# A minibinder against a Bacillaceae NUDIX hydrolase

The target is a NUDIX hydrolase from Bacillaceae, or possibly one domain of it.

Target sequence: MYLYGPLAGSFTVMEKESKFLLCYNTYRKQWELPAGKREENETPRECAVRELYEETGQRPAELDFLGLMKLEKSDGEIKYNPVYYGQLAKLLPFSENEETDQIMLWDLSADIGTMDKIDRKLLQVVAGNL

Its binding site combines an exposed strand edge, a neighboring helix and a largely hydrophobic patch. The binder is a 67-residue miniprotein.

Starting design: MYETLWIALKTGDNKFILARIRLTDDDDDPDSDKYVLESKFYRKEESIKKLPKKFREEIEKAIKLEE

Computed backbone of the complex, before any changes:
């Protein structure tokens, strides 16, 4: 039973020295922000912390609520994704897993190939308004 | 597949900016940047009340969870 109904999974924007943490999804073959679906009895913040660690190995001291993303699909379905923000003092060691085989810190300008378009737009808005 | 992306970012106590991005079939096209980004700063009570009702309710829910 999910306590927070229409709120879907959480996204995390992690920053280190003006660069942003991305993870490479091996199935979708693209760069993504750390994110994932909320589990039963999990708060949006707990989801953000768990997915960040699972996908990237990072454990920041704090994650701050940054905002809410509303995604309106062509079939009328609407999802609300909480977004969290944190800063990394150092990048902890990363070990690849079945879903993620790389992480990187991206400066928003380098050519990195394919990135999820929703995640890219979210990051562009966040970076332009921090 | 998503057609409209709304992003509300917290900038202070009950202050948000709101961005709206319309998505096309091909956002990988360099010309896809023709979408208009709408951004506004909202004051504490006044700005949050100007958001669409259901969006405001979800933001308030998320804020309550952080407090």
């Amino acid at each position: 039973m999910y306590l927070y109904g229409p709120l879907a999974g959480s996204f995390t924007v992690m920053e280190k020295e003006s660069k942003f943490l991305l993870c490479y999804n091996t199935y979708r073959k693209q760069w993504e922000l750390p994110a994932g679906k909320r589990e039963e009895n999990e708060t949006p913040r707990e989801c953000a912390v768990r997915e960040l660690y699972e996908e990237t190995g990072q454990r920041p001291a704090e994650l701050d609520f940054l905002g809410l993303m509303k995604l309106e699909k062509s079939d009328g379905e609407i999802k609300y994704n909480p977004v969290y923000y944190g800063q990394l003092a150092k990048l902890l060691p990363f070990s690849e897993n079945e879903e993620t085989d790389q992480i990187m810190l991206w400066d928003l300008s380098a050519d990195i190939g394919t990135m999820d378009k929703i995640d890219r737009k979210l990051l562009q808005v966040v970076a332009g308004n921090l | 597949m998503y057609e409209t992306l709304w992003i509300a970012l917290k900038t202070g106590d009950n202050k948000f900016i709101l961005a709206r991005i319309r998505l096309t079939d091909d956002d990988d096209d360099p010309d896809s940047d023709k979408y208009v980004l709408e951004s506004k700063f909202y004051r504490k009570e006044e700005s949050i009340k100007k958001l669409p009702k259901k969006f405001r309710e979800e933001i308030e829910k998320a804020i309550k969870l952080e407090e």

The binder's first strand pairs with the target's edge between L66 and S74. Its second strand and the following loop meet the target helix spanning K117 to N129, while its own helix lies over the target's F65, L68 and Y80.

Every structure and effect described here is computed rather than measured. Each mutant is built on the best design so far, the incumbent, and its swaps are carried forward only if it takes that place.

## The strand edge and the helix tip

Do the binder swaps L9V, D27E and I63N together weaken or strengthen its grip on the target?

They greatly weaken the predicted grip. In the incumbent, strand residue L9 nestles against the target's L66, V125 and V126, loop residue D27 rests on the target's K117, and helix residue I63 only grazes its F65. The mutant cannot be placed reliably. A shorter valine may underfill the hydrophobic space, but no swap can be blamed individually.

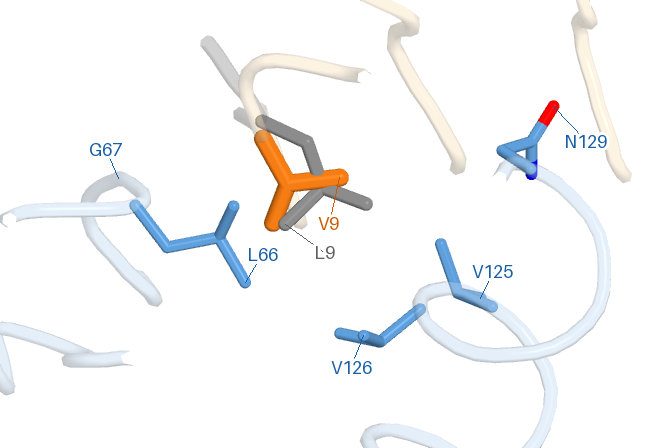
L9V beside the target's L66, V125 and V126, with the old side chain gray, the new one orange and target residues blue. In every panel, a dashed line is a polar contact in that particular model; the text follows the consensus of the predictions, so the two can differ.

How does the E66L mutant bind compared with the incumbent?

It is predicted to bind more weakly. Near the tip of the binder's helix, E66 forms a salt bridge with the target's R45, hydrogen bonds to Y84 and leans on F65. Leucine can make neither polar interaction, which probably explains the decline, although no dependable pose emerges to confirm it.

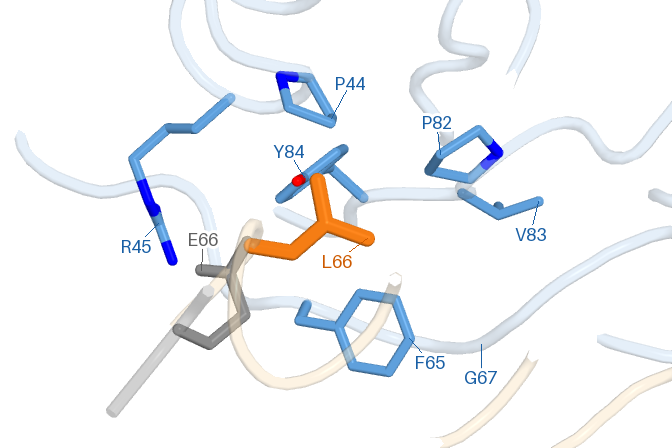
E66L near the target's R45, F65 and Y84, with the mutant laid onto the earlier design's pose.

Is A8E expected to enhance or reduce affinity?

It is expected to reduce it sharply. The binder's A8 sits in the paired strand, sharing a backbone hydrogen bond with the target's L68. Glutamate could make that bond too, yet the mutant's position is left uncertain. A longer, polar side chain may simply not fit beside this hydrophobic part of the edge.

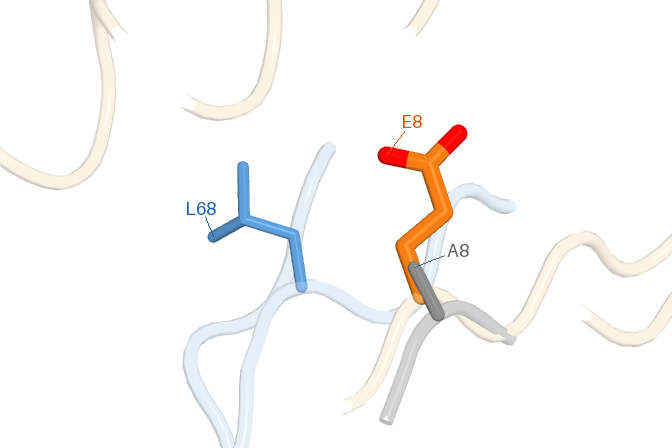
A8E beside the target's L68.

## The helix face and the paired strand

In which direction do F55M and R56N shift affinity?

Upward; predicted affinity rises, and this mutant becomes the incumbent. In the binder's helix, M55 covers the same target residues as F55 did: L68, K70 and Y80. Position 56 has no lasting contact as either arginine or asparagine. Elsewhere, the binder's F16 and I59 gain the target's F65 and its Y35 gains V125, while E3 leaves the target's S74 and E66 leaves F65. Flexible methionine may seat the helix better, but neither swap is tested alone.

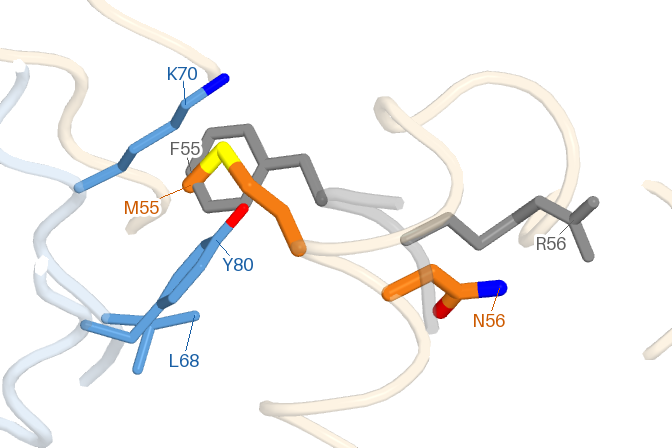
F55M and R56N, with the target's L68, K70 and Y80.

Do W6H, K34L and K54R damage binding, or not?

They do; predicted binding suffers badly. On the binder's strand, H6 keeps the backbone bond that W6 makes with the target's K70, and loop position 34 stays out of contact. In the helix, K54 lies against the target's Y80, whereas R54 brings its positive charge close to K70. The binder's F16 and Y35 also lose their recent contacts. Repulsion is a plausible contributor, as is removing the large tryptophan ring.

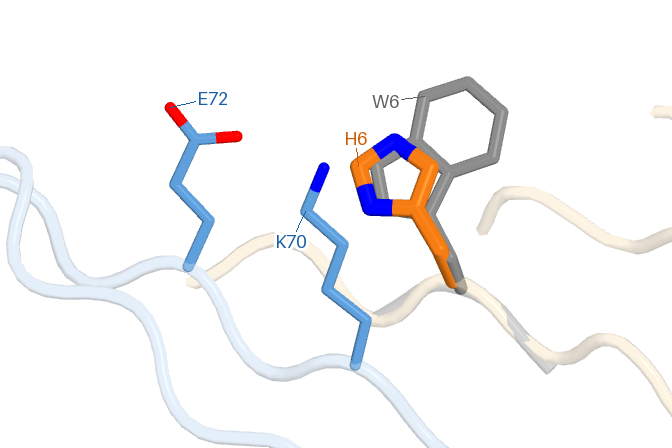
W6H beside the target's K70 and E72.

Does E3D loosen or tighten the binder's grip?

Neither; the predicted grip is essentially unchanged, and the incumbent stays. Early in the binder's strand, both acids rest against the target's K73. The shorter aspartate adds a hydrogen bond to the backbone of the target's S74, but an extra bond need not bring a net gain, perhaps because water serves equally well there.

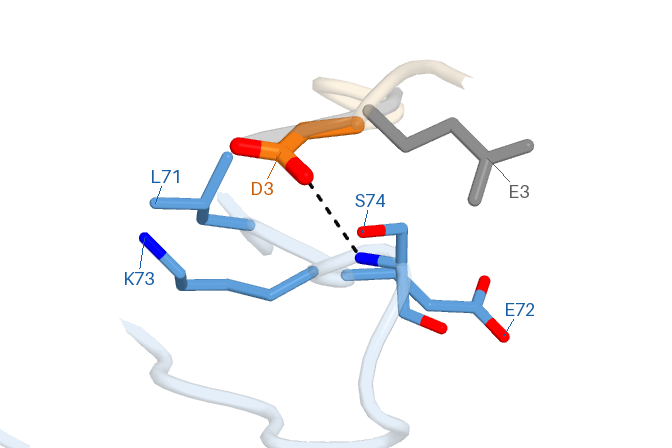
E3D near the target's E72, K73 and S74.

How does a mutant carrying A8Q, S32P and D33I compare with the incumbent?

It is predicted to bind far more weakly, with no trustworthy pose. In the incumbent's loop, the backbone of S32 hydrogen bonds to the target's K121, and D33 forms salt bridges with R120 and K121. Isoleucine removes that charge, and proline constrains the backbone. Glutamine again puts a long polar side chain where the binder's A8 pairs with the target's L68. Any of these could be responsible.

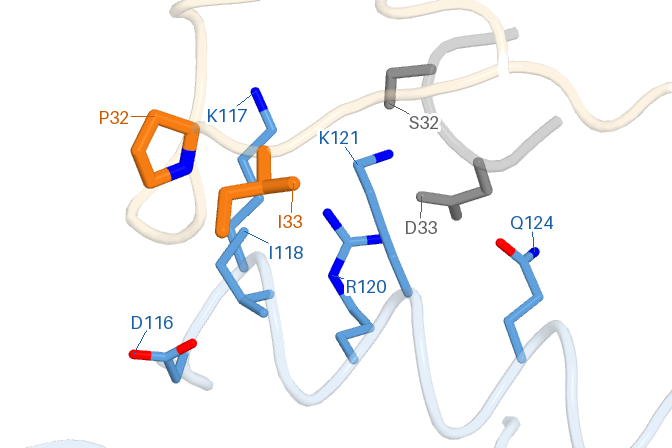
D33I and S32P near the target's R120 and K121, with the mutant laid onto the earlier design's pose.

Is E66L expected to enhance or reduce affinity now that the binder carries M55 and N56?

It is expected to reduce it here too. This time the binder's L66 settles against the target's P44, F65 and P82, giving up glutamate's salt bridge to R45 and hydrogen bond to Y84. The binder's F16, Y35 and K54 lose contacts as well, though E58 gains a hydrogen bond to the target's Y80. The new hydrophobic packing apparently does not repay these losses.

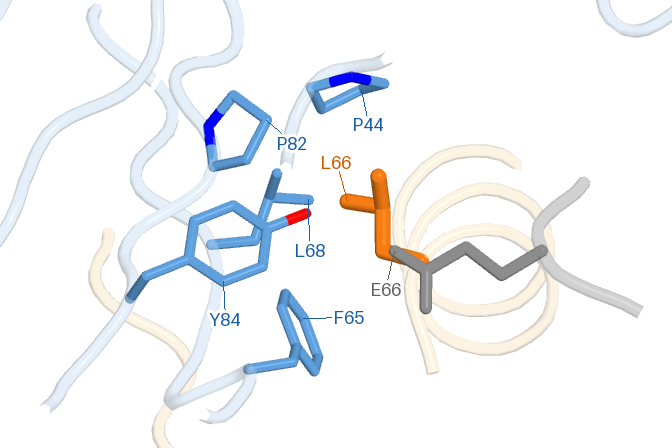
E66L near the target's P44, F65, P82 and Y84, with the old binder laid onto the new pose.

## The hydrophobic patch and the flanking loops

Which way do V36I, E45D and P52A move affinity?

Upward; affinity is predicted to rise, making this the new incumbent. None of these binder positions holds a steady contact beforehand. Afterward, I36 in the third strand and D45 in a loop still have none, and helix residue A52 just brushes the target's Y2, L3 and L68.

The pose shifts, however. The binder's Y2 gains packing and a hydrogen bond with the target's K79, while F16 leaves F65. The binder's I48 now occupies the patch formed by the target's L7, P44, F65 and P82. Removing proline may let the helix rearrange, but the gain belongs to the three swaps jointly.

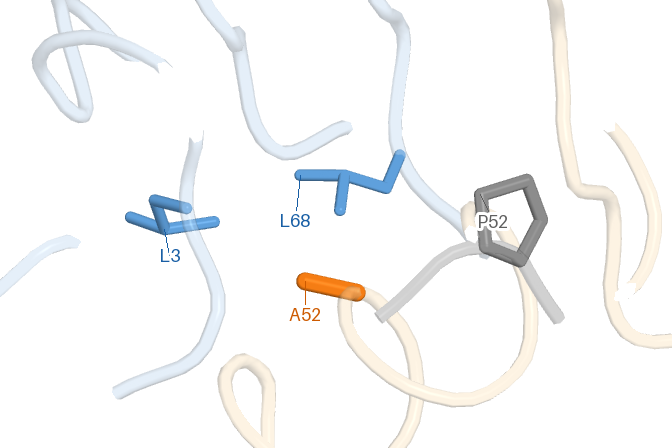
P52A near the target's L3 and L68, with the old binder laid onto the new pose.

Do F16W, S32D and I48L harm binding, or not?

They do; predicted binding falls steeply. Two previously unengaged binder positions gain partners: W16, on the second strand, touches the target's G67, and loop residue D32 forms a salt bridge with K121. But L48 lacks isoleucine's contact with the target's P82, the binder's Y2 lets go of K79, and its L23 loses a backbone bond to K117. New contacts at the swapped positions do not guarantee a better interface.

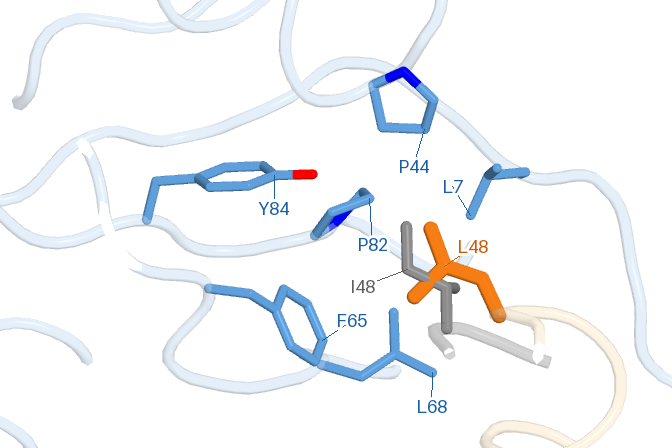
I48L among the target's L7, P44, F65 and P82.

Does I48L on its own weaken or strengthen the grip?

It weakens the predicted grip, though less than the triple swap does. The binder's L48 keeps the target's P44 and F65 but loses L7 and P82. The binder's D25 and D27 also lose polar links to the target helix, despite some added packing elsewhere. Leucine and isoleucine are the same size, so the patch probably responds to where the side chain branches.

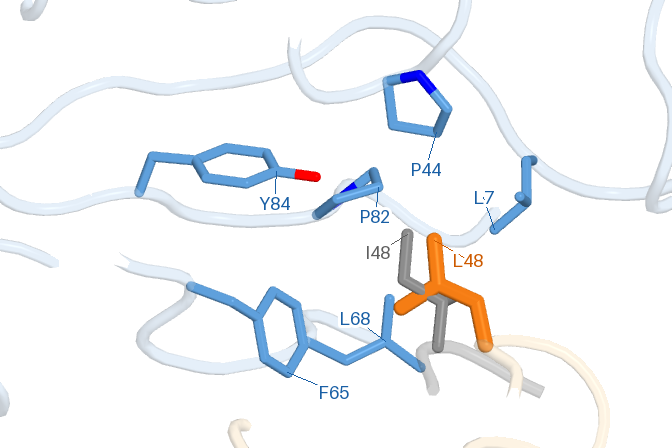
I48L with the target's L7, P44, F65, L68 and P82.

How does the mutant with E3D and D29E bind relative to the incumbent?

It is predicted to bind about as well, so the incumbent remains. The binder's D3 preserves the backbone pairing with the target's E72 and again adds a hydrogen bond to the backbone of S74. In the loop, D29 has no regular partner, and E29 merely skims the target's R120. Both swaps conserve charge, and the gains and losses elsewhere seem to cancel.

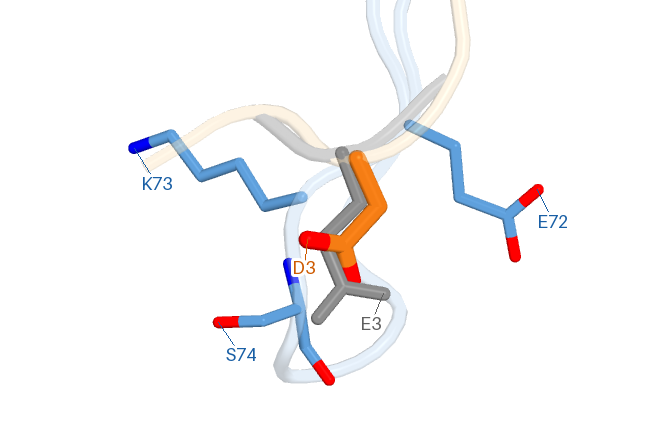
E3D beside the target's E72, K73 and S74.

Are M1E, E46K and L51K expected to enhance or reduce affinity?

They are expected to reduce it greatly. The binder's E1 retains methionine's backbone bond to the target's S74, while loop residue K46 loses glutamate's faint touch on F65. In the helix, L51 lies on the target's F65 and G67, but K51 finds no stable contact. The pose moves, and the binder's I48 slips off the target's P44. Charging a hydrophobic contact is a likely cause, though it is not isolated.

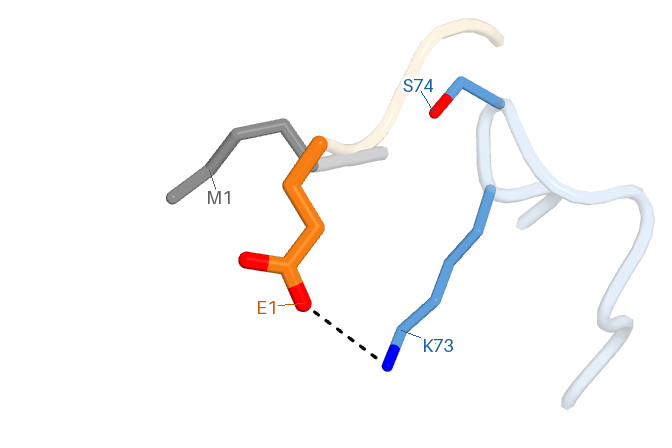
M1E near the target's K73 and S74.

## The target's N terminus and the acidic loop

In which direction does K49D shift affinity?

Upward; predicted affinity rises, and the mutant takes over as incumbent. The binder's K49, in the helix, has no consistent contact, and D49 only brushes the target's Y2 and L3. Farther off, the binder's L9 gains the target's N129, its L23 trades K117 for K121, and T24 replaces L23 and D25 in backbone bonding to K117. Negative charge may suit the start of a helix or the nearby target N terminus, but direct contacts explain little.

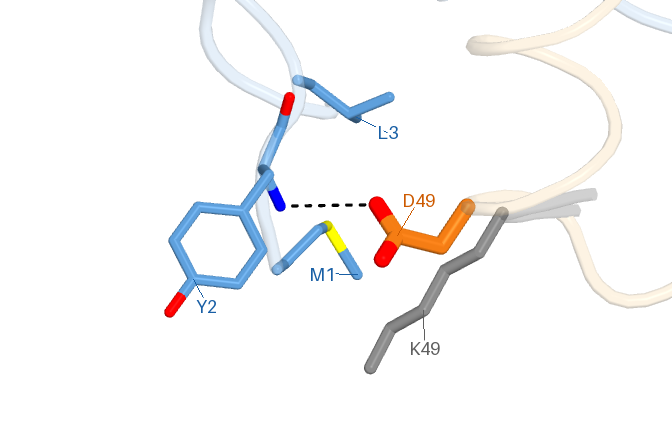
K49D near the target's M1, Y2 and L3.

Does D29E alone damage binding, or not?

It does; predicted binding suffers, although the same swap paired with E3D was neutral in an earlier design. Neither acid at this binder loop position keeps a target contact. Nearby, the binder's D27, S32 and D33 lose polar links to the target's K117, K121 and R120, respectively, while its helix gains contacts with the target's Y2. The effect is presumably indirect and depends on the surrounding sequence.

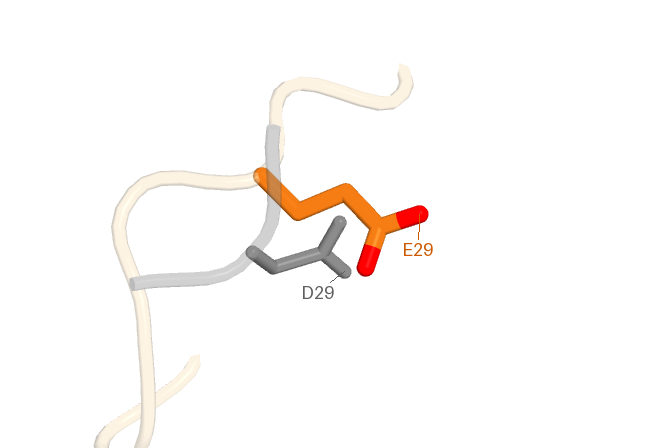
D29E, with the old binder laid onto the new pose and no target residue close enough to draw.

Do M1D, D49K and N56R weaken or strengthen the grip?

They weaken the predicted grip, and the incumbent holds. The binder's D1 loses the backbone bond to the target's S74, and the restored K49 leans on the target's L3. In this pose the binder's N56 hydrogen bonds to the target's K70 and Y80, whereas R56 only rests against Y4 and Y80. Undoing the favorable K49D probably contributes, as may the lost hydrogen bonds.

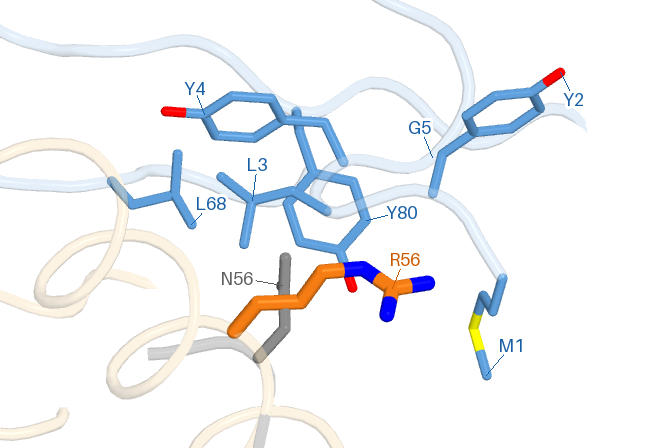
N56R near the target's Y4 and Y80, with the old binder laid onto the new pose.

## The whole interface

The best design carries V36I, E45D, K49D, P52A, F55M and R56N. It is predicted to bind far better than the start, with a confidently modelled interface.

Final design: MYETLWIALKTGDNKFILARIRLTDDDDDPDSDKYILESKFYRKDESIDKLAKKMNEEIEKAIKLEE

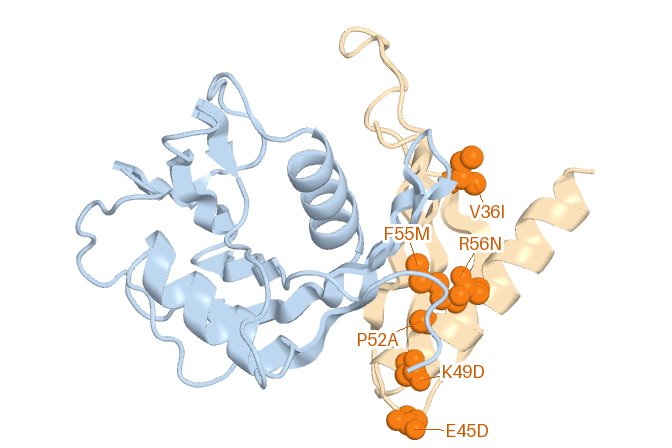
The final complex, with the target pale blue, the binder pale orange and side chains that differ from the start as orange spheres.

The predictions favor a binder that pairs its backbone with the target's L66, L68, K70, E72 and S74. Along that strand, binder position 8 is best kept small, and position 3 accepts either acid. Hydrophobic L5, I7 and L9 cover the target's M69, L71, L122, V125 and V126.

On the binder's helix, the predictions favor isoleucine over leucine at 48, against the target's L7, P44, F65 and P82, and aspartate over lysine at 49. The best design also puts hydrophobic L51 on the target's F65, A52 on Y80 and M55 on L68, with polar N56 bonding to K70 and Y80, though none is tested singly. Glutamate at binder position 66 is preferred to leucine in the earlier pose but lies outside the final interface.

The target's basic K117, R120 and K121 are met by the binder's acidic D27 and D33. The predictions argue against disturbing that loop, placing long polar side chains at binder position 8 and, less certainly, putting charge on the hydrophobic patch or arginine close to the target's K70.